Swapping side chains on a nanobody against an archaeal small nuclear ribonucleoprotein

The target is a small nuclear ribonucleoprotein from Thermoprotei: MSGENKTISPMKYLRDALNAQVYVRLKDGSEFVGILKMTDSTMNLILEDSIEVKDGKQVVAKIGKILIRGSMIQYISFTPEIAAGEAIGK

The starting nanobody, numbered sequentially along its chain, is: QVQLQESGGGLVQAGGSLRLSCAASGSDVEFLTSTWYRQAPGKQREWVATMLIGGTTRYASSVEGRFTLSRDNAKNTVYLQMNSLKPEDTAVYYCNLRLVVEEYWGQGTQVTVSS

Predicted complex (target, then binder):
């Protein structure tokens, strides 16, 4: 894609992470890890198999399915293993 | 912290099977991303397979259908079952466990497939 920095929506990167594991930090400081199943143009997310963590390392709670409103998100982080989101068998 | 111990490597004839183990302590493997990589002499390390949190598995095309990840939560161990081994599977296999931003690597276990 050579329209590079002018036309690429940050949302394309997020949509490319569908079915990948993501880490989400919210503006209130809470942190979640889960499998990204849905995102939309306002960055609402549905995560499945999610857990709440503290300080990036302590499991606080097993959550399961959660909707995160885009307005609450401070940032989303991806890992290299998850970013190998090319079609690999199920 | 999270620590791991790999095992299960060895010498096997082509067409044979091996099961690699990655035993963890310090956190439950259910909440870790578990990845196997391999590196043959003179080549770059290559991704083999990943188990995401929740148990979903993904495989490199070169091993799909032959290799299977599984997990035993009671033993806190992830397994890589390798069937129908080929000489090109010869490599040192590394287990990587990730807890959010931190990764932990094993020392590697040698797999040698003779023809």
């Amino acid at each position: 894609m050579s329209g590079e920095n002018k036309t690429i929506s940050p949302m394309k990167y997020l949509r490319d992470a569908l079915n990948a594991q993501v880490y989400v930090r919210l503006k209130d400081g809470s942190e979640f890890v889960g499998i990204l199943k849905m995102t939309d143009s306002t960055m609402n997310l549905i995560l499945e198999d999610s857990i709440e963590v503290k300080d990036g390392k302590q499991v606080v709670a097993k959550i399961g399915k959660i909707l995160i409103r885009g307005s609450m998100i401070q940032y989303i982080s991806f890992t290299p293993e998850i970013a190998a989101g090319e079609a690999i068998g199920k | 912290q999270v620590q791991l111990q790999e095992s299960g490597g060895g010498l096997v004839q082509a067409g044979g099977s091996l099961r690699l183990s990655c035993a963890a302590s310090g956190s439950d493997v259910e909440f870790l991303t578990s990845t196997w990589y391999r590196q043959a002499p003179g080549k770059q390390r290559e991704w083999v397979a990943t188990m995401l949190i929740g148990g979903t598995t993904r495989y490199a095309s070169s091993v799909e259908g032959r290799f299977t990840l599984s997990r035993d939560n009671a033993k806190n161990t992830v397994y890589l079952q390798m069937n129908s081994l080929k000489p090109e599977d010869t490599a040192v296999y590394y287990c990587n466990l990730r807890l959010v931003v931190e990764e932990y690597w094993g020392q590697g276990t040698q797999v040698t497939v003779s023809s």

Every structure here is predicted, and every outcome comes from comparing computed interfaces rather than from measurement.

What happens when L52Y and E102Q are made together? The binder's Leu52, in CDR2, rests on target Ile35, and its Glu102, in CDR3, grazes target Lys57. The mutant is expected to be a much stronger binder and becomes the parent sequence. The pose shifts: Tyr52 spreads over target Ala20, Gln21, Ile35 and Thr79 and hydrogen-bonds to Glu81, while Gln102 settles against Lys57. A broad ring with a polar tip plausibly suits this mixed surface, though either swap may contribute.

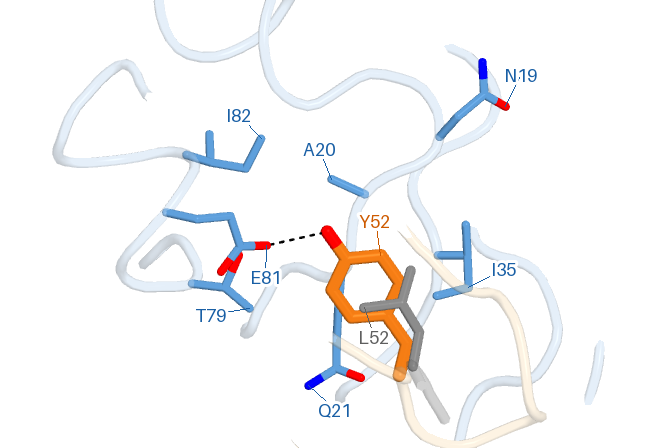
L52Y beside target Ala20, Gln21, Ile35, Thr79 and Glu81, with the old side chain gray, the new one orange and target residues blue. These views use one predicted model apiece and draw its polar contacts as dashes; only those that persist from model to model count as bonds in the text.

How do G54D and Y59W fare in CDR2? Gly54 lies at the edge of target Asp49, and Tyr59 makes a backbone hydrogen bond with target Gly89. The calculation strongly disfavors the pair, so the parent sequence stays. No reliable pose emerges. Repulsion between the new aspartate and Asp49 is one possible cause.

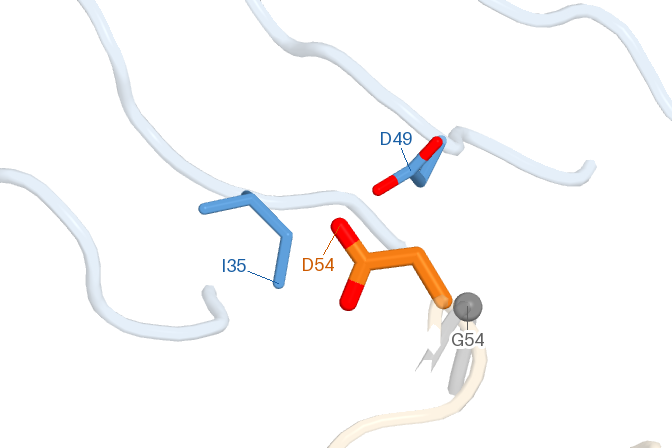
G54D laid onto the parent's pose, with target Ile35 and Asp49.

What about Y52T with R58Q? Binder Tyr52 covers the target patch around Ile35 and bonds to Glu81, while binder Arg58 bonds to the backbone of target Asn19 and leans on Ile88. By the model, this mutant is far less likely to bind, and it is dropped. It cannot be placed with confidence, perhaps because both shorter side chains fall short of their former partners.

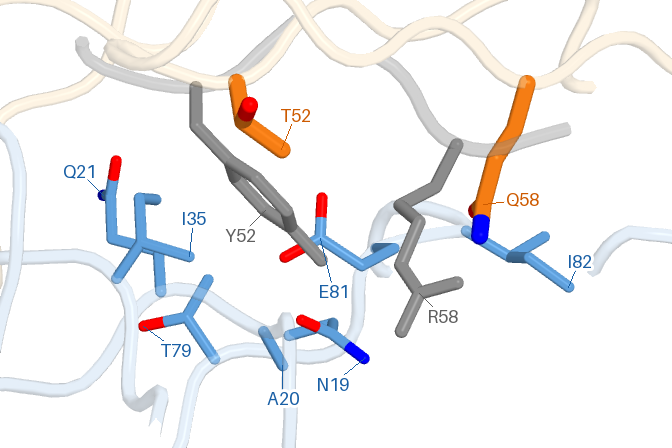
Y52T and R58Q near target Asn19, Ala20, Gln21, Ile35 and Glu81.

What follows from V29I and Y52L? Val29, in CDR1, has no lasting contact with the target, whereas Tyr52 spans target Ala20, Gln21, Ile35, Thr79 and Glu81. A weaker binder is expected, and the parent sequence is kept. Leu52 reaches only Ile35, and binder Trp47, Ile53 and Tyr59 also lose contacts. Since Ile29 stays off the target, the missing tyrosine is the likelier explanation.

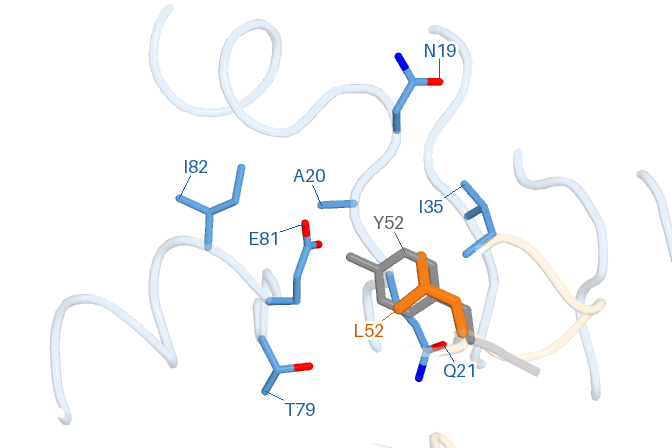
Y52L beside target Ala20, Gln21, Ile35, Thr79 and Glu81.

How does the binder respond to T33S and T50N? Its Thr33 hydrogen-bonds to target Gln21, and its Thr50 brushes target Glu81. The calculation disfavors the mutant, which is set aside. Both new residues make only glancing contact. Binder Val101 gains a backbone bond to target Gly56, but Tyr52 and Arg58 lose their bonds to target Glu81 and Asn19. The swaps may disturb how CDR2 sits, although their shares cannot be separated.

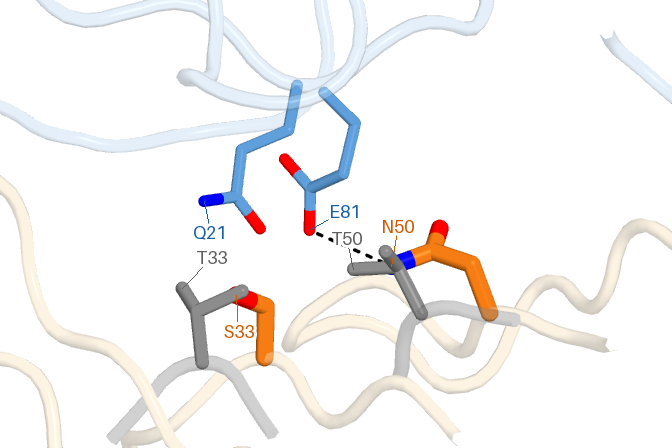
T33S and T50N with target Gln21 and Glu81.

Where do R58K and L99N lead? Binder Arg58 engages target Asn19 and Ile88, and Leu99, in CDR3, lies against target Lys57. The model finds binding much less likely, leaving the parent sequence in place. There is no dependable pose to inspect. Lysine preserves the charge at 58, so suspicion falls more on trading a greasy leucine for a short, polar asparagine.

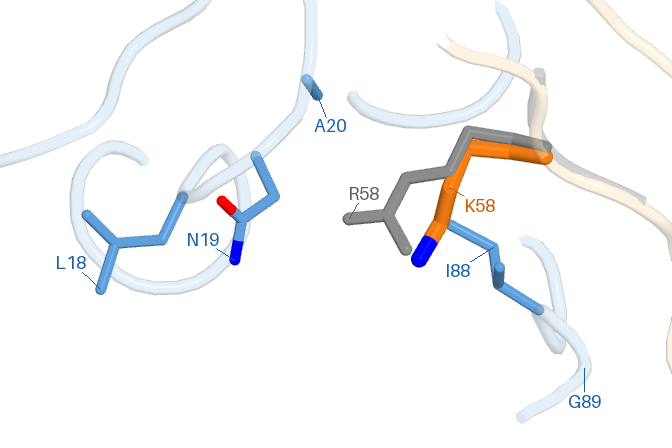
R58K laid onto the parent's pose, with target Asn19, Ala20 and Ile88.

What is the effect of Y59W plus L99I? The binder's Tyr59 pairs backbones with target Gly89, and its Leu99 contacts target Lys57. This mutant is expected to bind more weakly and is not kept. Ile99 still meets Lys57, but the backbone bond from Trp59 moves to target Ile88, and neighboring contacts along the target's tail rearrange. That slippage could be the cost, as could isoleucine's different branching.

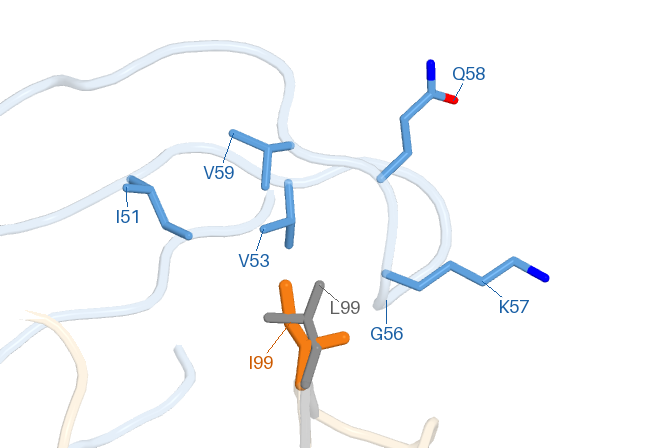
L99I among target Ile51, Val53, Lys57 and Val59.

What comes of combining F31R, R58P and Y59V? Phe31, in CDR1, sits on target Val59 and Lys62, while binder Arg58 and Tyr59 bond to the backbone at target Asn19 and Gly89. The trio is heavily disfavored by the calculation and discarded. No convincing complex forms. Arginine would bring positive charge toward Lys62, and proline could distort the binder's strand, but no single swap can be blamed.

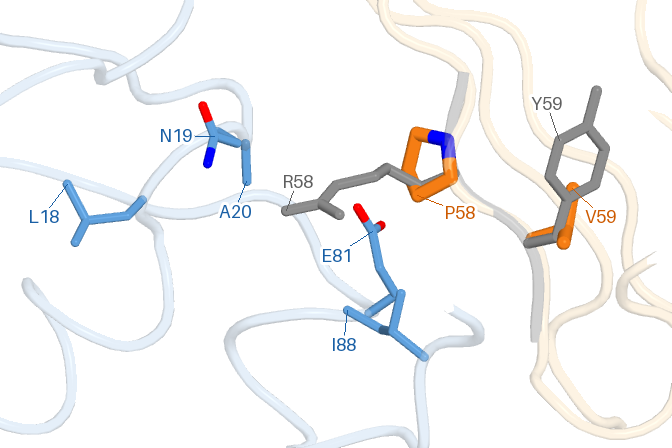
R58P and Y59V laid onto the parent's pose, with target Asn19, Ala20, Glu81 and Ile88.

How does a mutant with Y59F and V100F compare? Binder Tyr59 bonds to target Gly89 through its backbone, and Val100, in CDR3, nestles against target Tyr23 and Gly56. It is expected to be a far weaker binder, so the parent sequence stands. The pose is unresolved. Removing a hydroxyl need not break a backbone bond, which makes crowding by Phe100 the more plausible problem.

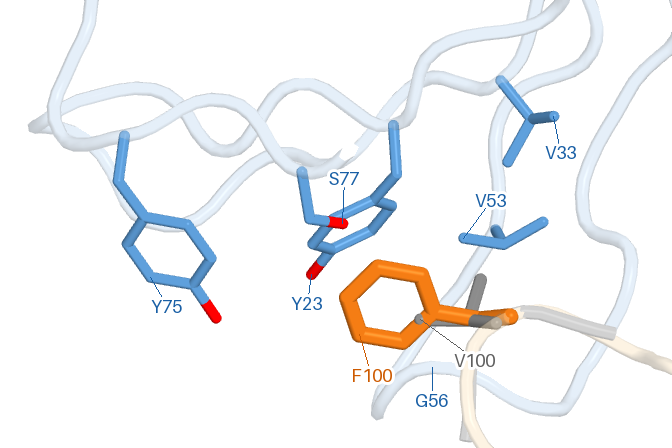
V100F laid onto the parent's pose, with target Tyr23, Val33, Val53 and Gly56.

What do T33S, R58K and Q102T do together? Binder Thr33 bonds to target Gln21, Arg58 engages target Asn19 and Ile88, and Gln102 rests on target Lys57. The calculation favors this mutant, and it becomes the parent sequence. Ser33 and Thr102 only skim their partners, and Lys58 lies on target Ala20. Binder Trp47, Thr50 and Val101 gain packing on target Ala87, Glu81 and Gly56, respectively, while backbone bonds to the tail disappear. These contacts do not clearly explain the gain. Still, Ser33 and Lys58 are evidently tolerable here, which points toward their companion swaps in the earlier mutants.

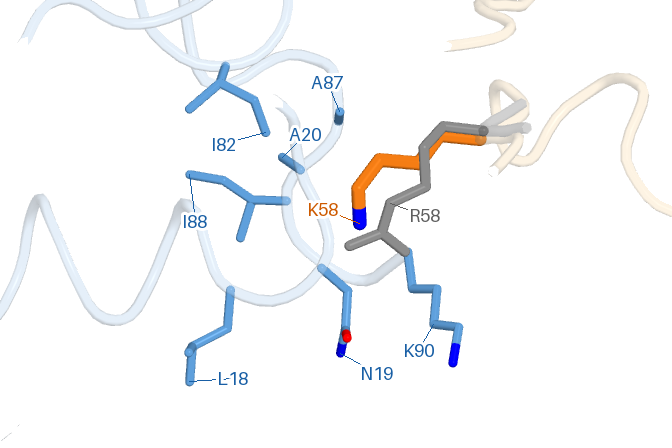
R58K near target Asn19, Ala20, Ala87 and Ile88.

What results from V29F and T102D? Binder Val29 has no steady partner, and binder Thr102 just reaches target Lys57. By the model, the mutant is more likely to bind, and both swaps are carried forward. Phe29 remains off the target, while Asp102 sits more closely against Lys57. Opposite charges may help, though no salt bridge appears and an indirect effect of Phe29 is possible.

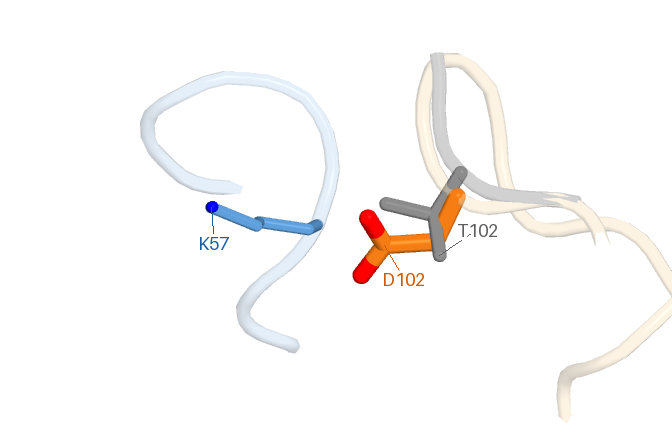
T102D beside target Lys57.

How are F31W and Y52E received? The binder's Phe31 covers target Ile51, Val59 and Lys62, and its Tyr52 lies across the Ile35 patch, bonded to target Glu81. Predicted binding is much weaker, and neither swap is retained. The model settles on no trustworthy pose. Glutamate would remove the ring and face a like charge at Glu81, and tryptophan may be too large at 31.

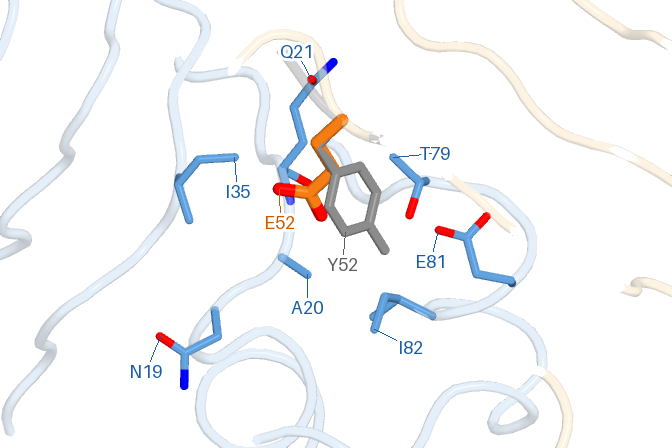
Y52E laid onto the parent's pose, with target Ala20, Gln21, Ile35 and Glu81.

What changes with E30D and I53W? Glu30, in CDR1, forms a salt bridge with target Lys62. Ile53, in CDR2, contacts target Gln21 and Val33 and makes a backbone hydrogen bond to Gln21. The calculation disfavors the mutant by a wide margin, and the parent sequence is unchanged. Asp30 loses the bridge, presumably for lack of reach. Trp53 lies on target Ile51 instead, and binder Tyr52 loses packing on target Thr79 and Glu81, suggesting that the added bulk displaces the loop.

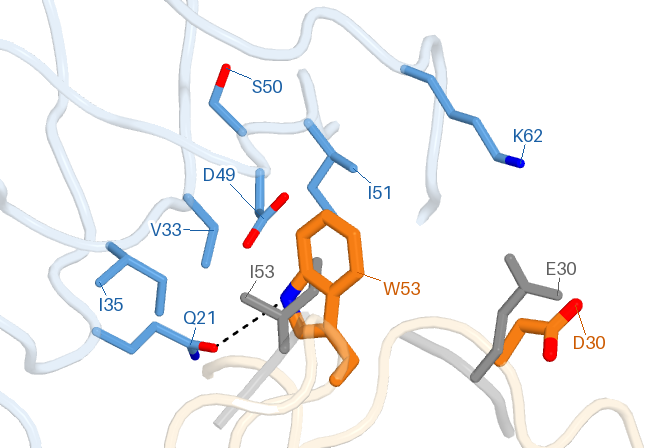
I53W and E30D with target Gln21, Val33, Ile51 and Lys62.

What about L32K and S33N, neighbors in CDR1? Leu32 makes no consistent target contact, and Ser33 only grazes target Gln21. A stronger binder is expected, so this mutant becomes the parent sequence. Asn33 hydrogen-bonds to Gln21 and binder Lys58 now bonds to the backbone of target Asn19, although binder Ile53 lets go of Gln21 and Tyr52 loses packing on target Glu81. Pairing the two amides is a plausible benefit. Lys32 stays clear of the target but may contribute indirectly.

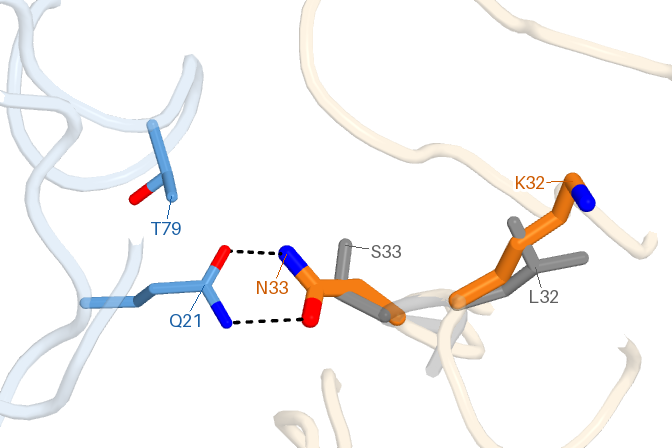
S33N and L32K with target Gln21 and Thr79.

How does the combination Y52F, R98K and V101F perform? Binder Tyr52 bonds to target Glu81 from the Ile35 patch. In CDR3, Arg98 rests on target Pro80, and Val101 lies against target Gly56, paired through their backbones. By the model, binding is far less likely, and the mutant is left behind. Phe52 keeps the packing but lacks the hydroxyl for Glu81, Lys98 loses steady contact, and binder Lys58 releases target Asn19. These losses seem to outweigh Phe101's wider contact with target Asp55 and Lys57.

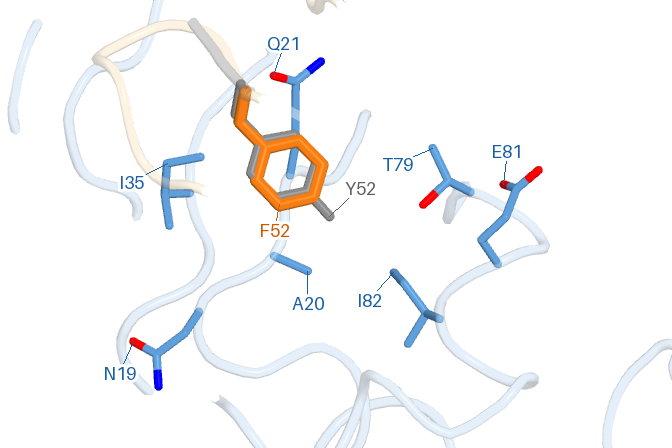
Y52F beside target Ala20, Gln21, Ile35 and Glu81.

What happens with Y52L and T56I in CDR2? Tyr52 contacts target Ala20, Gln21, Ile35 and Glu81, while Thr56 lightly brushes target Asn19, Ile35 and Asp49. The mutant is strongly disfavored by the calculation, so the parent sequence remains. Ile56 takes up Ile35, but Leu52 keeps only Gln21, and binder Lys58 and Trp47 lose contacts too. A new hydrophobic contact apparently cannot replace the tyrosine's network.

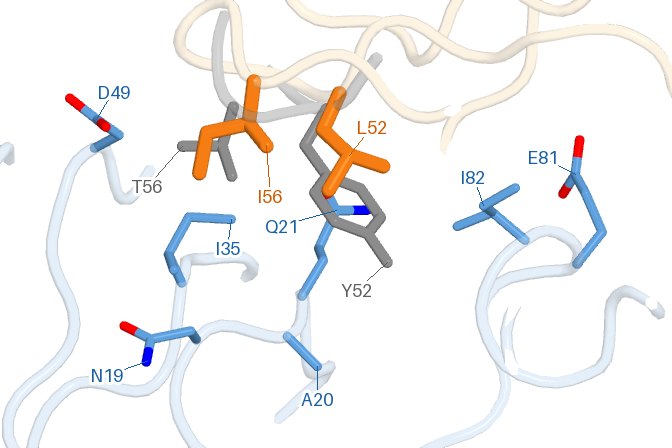
Y52L and T56I near target Asn19, Gln21, Ile35, Asp49 and Glu81.

The best design overall carries V29F, L32K, T33N, L52Y, R58K and E102D. It has a confidently predicted interface and is expected to be a much stronger binder than the starting nanobody.

Its sequence is: QVQLQESGGGLVQAGGSLRLSCAASGSDFEFKNSTWYRQAPGKQREWVATMYIGGTTKYASSVEGRFTLSRDNAKNTVYLQMNSLKPEDTAVYYCNLRLVVDEYWGQGTQVTVSS

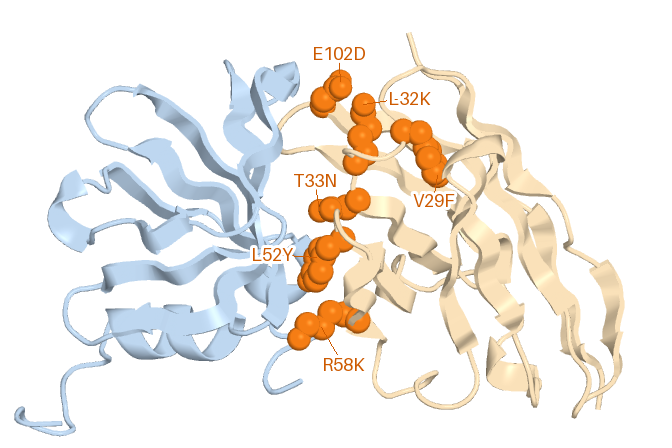
The whole final complex, with the target pale blue, the binder pale orange and side chains that differ from the start as orange spheres.

For this target, the predictions most consistently favor tyrosine at binder position 52, with its ring on target Ala20, Gln21 and Ile35 and its hydroxyl toward Glu81. Every mutant replacing it is disfavored, though each carries other swaps. Nearby, the favored design uses Asn33 to bond with target Gln21 and Lys58 to reach the backbone of target Asn19.

The predictions also favor keeping the binder's hydrophobic side chains at their present size: Phe31 and Ile53 at target Ile51, Leu99 among target Val33, Ile51, Val53 and Lys57, and Val100 and Val101 by target Gly56. Binder Asp102 lies against target Lys57, Arg98 against Pro80, and the framework's Trp47 and Glu64 meet the target's tail. The swaps to avoid, judging from combined mutants, add bulk at 31, 53 or 100, make 99 polar, or place acids facing target Asp49 or Glu81.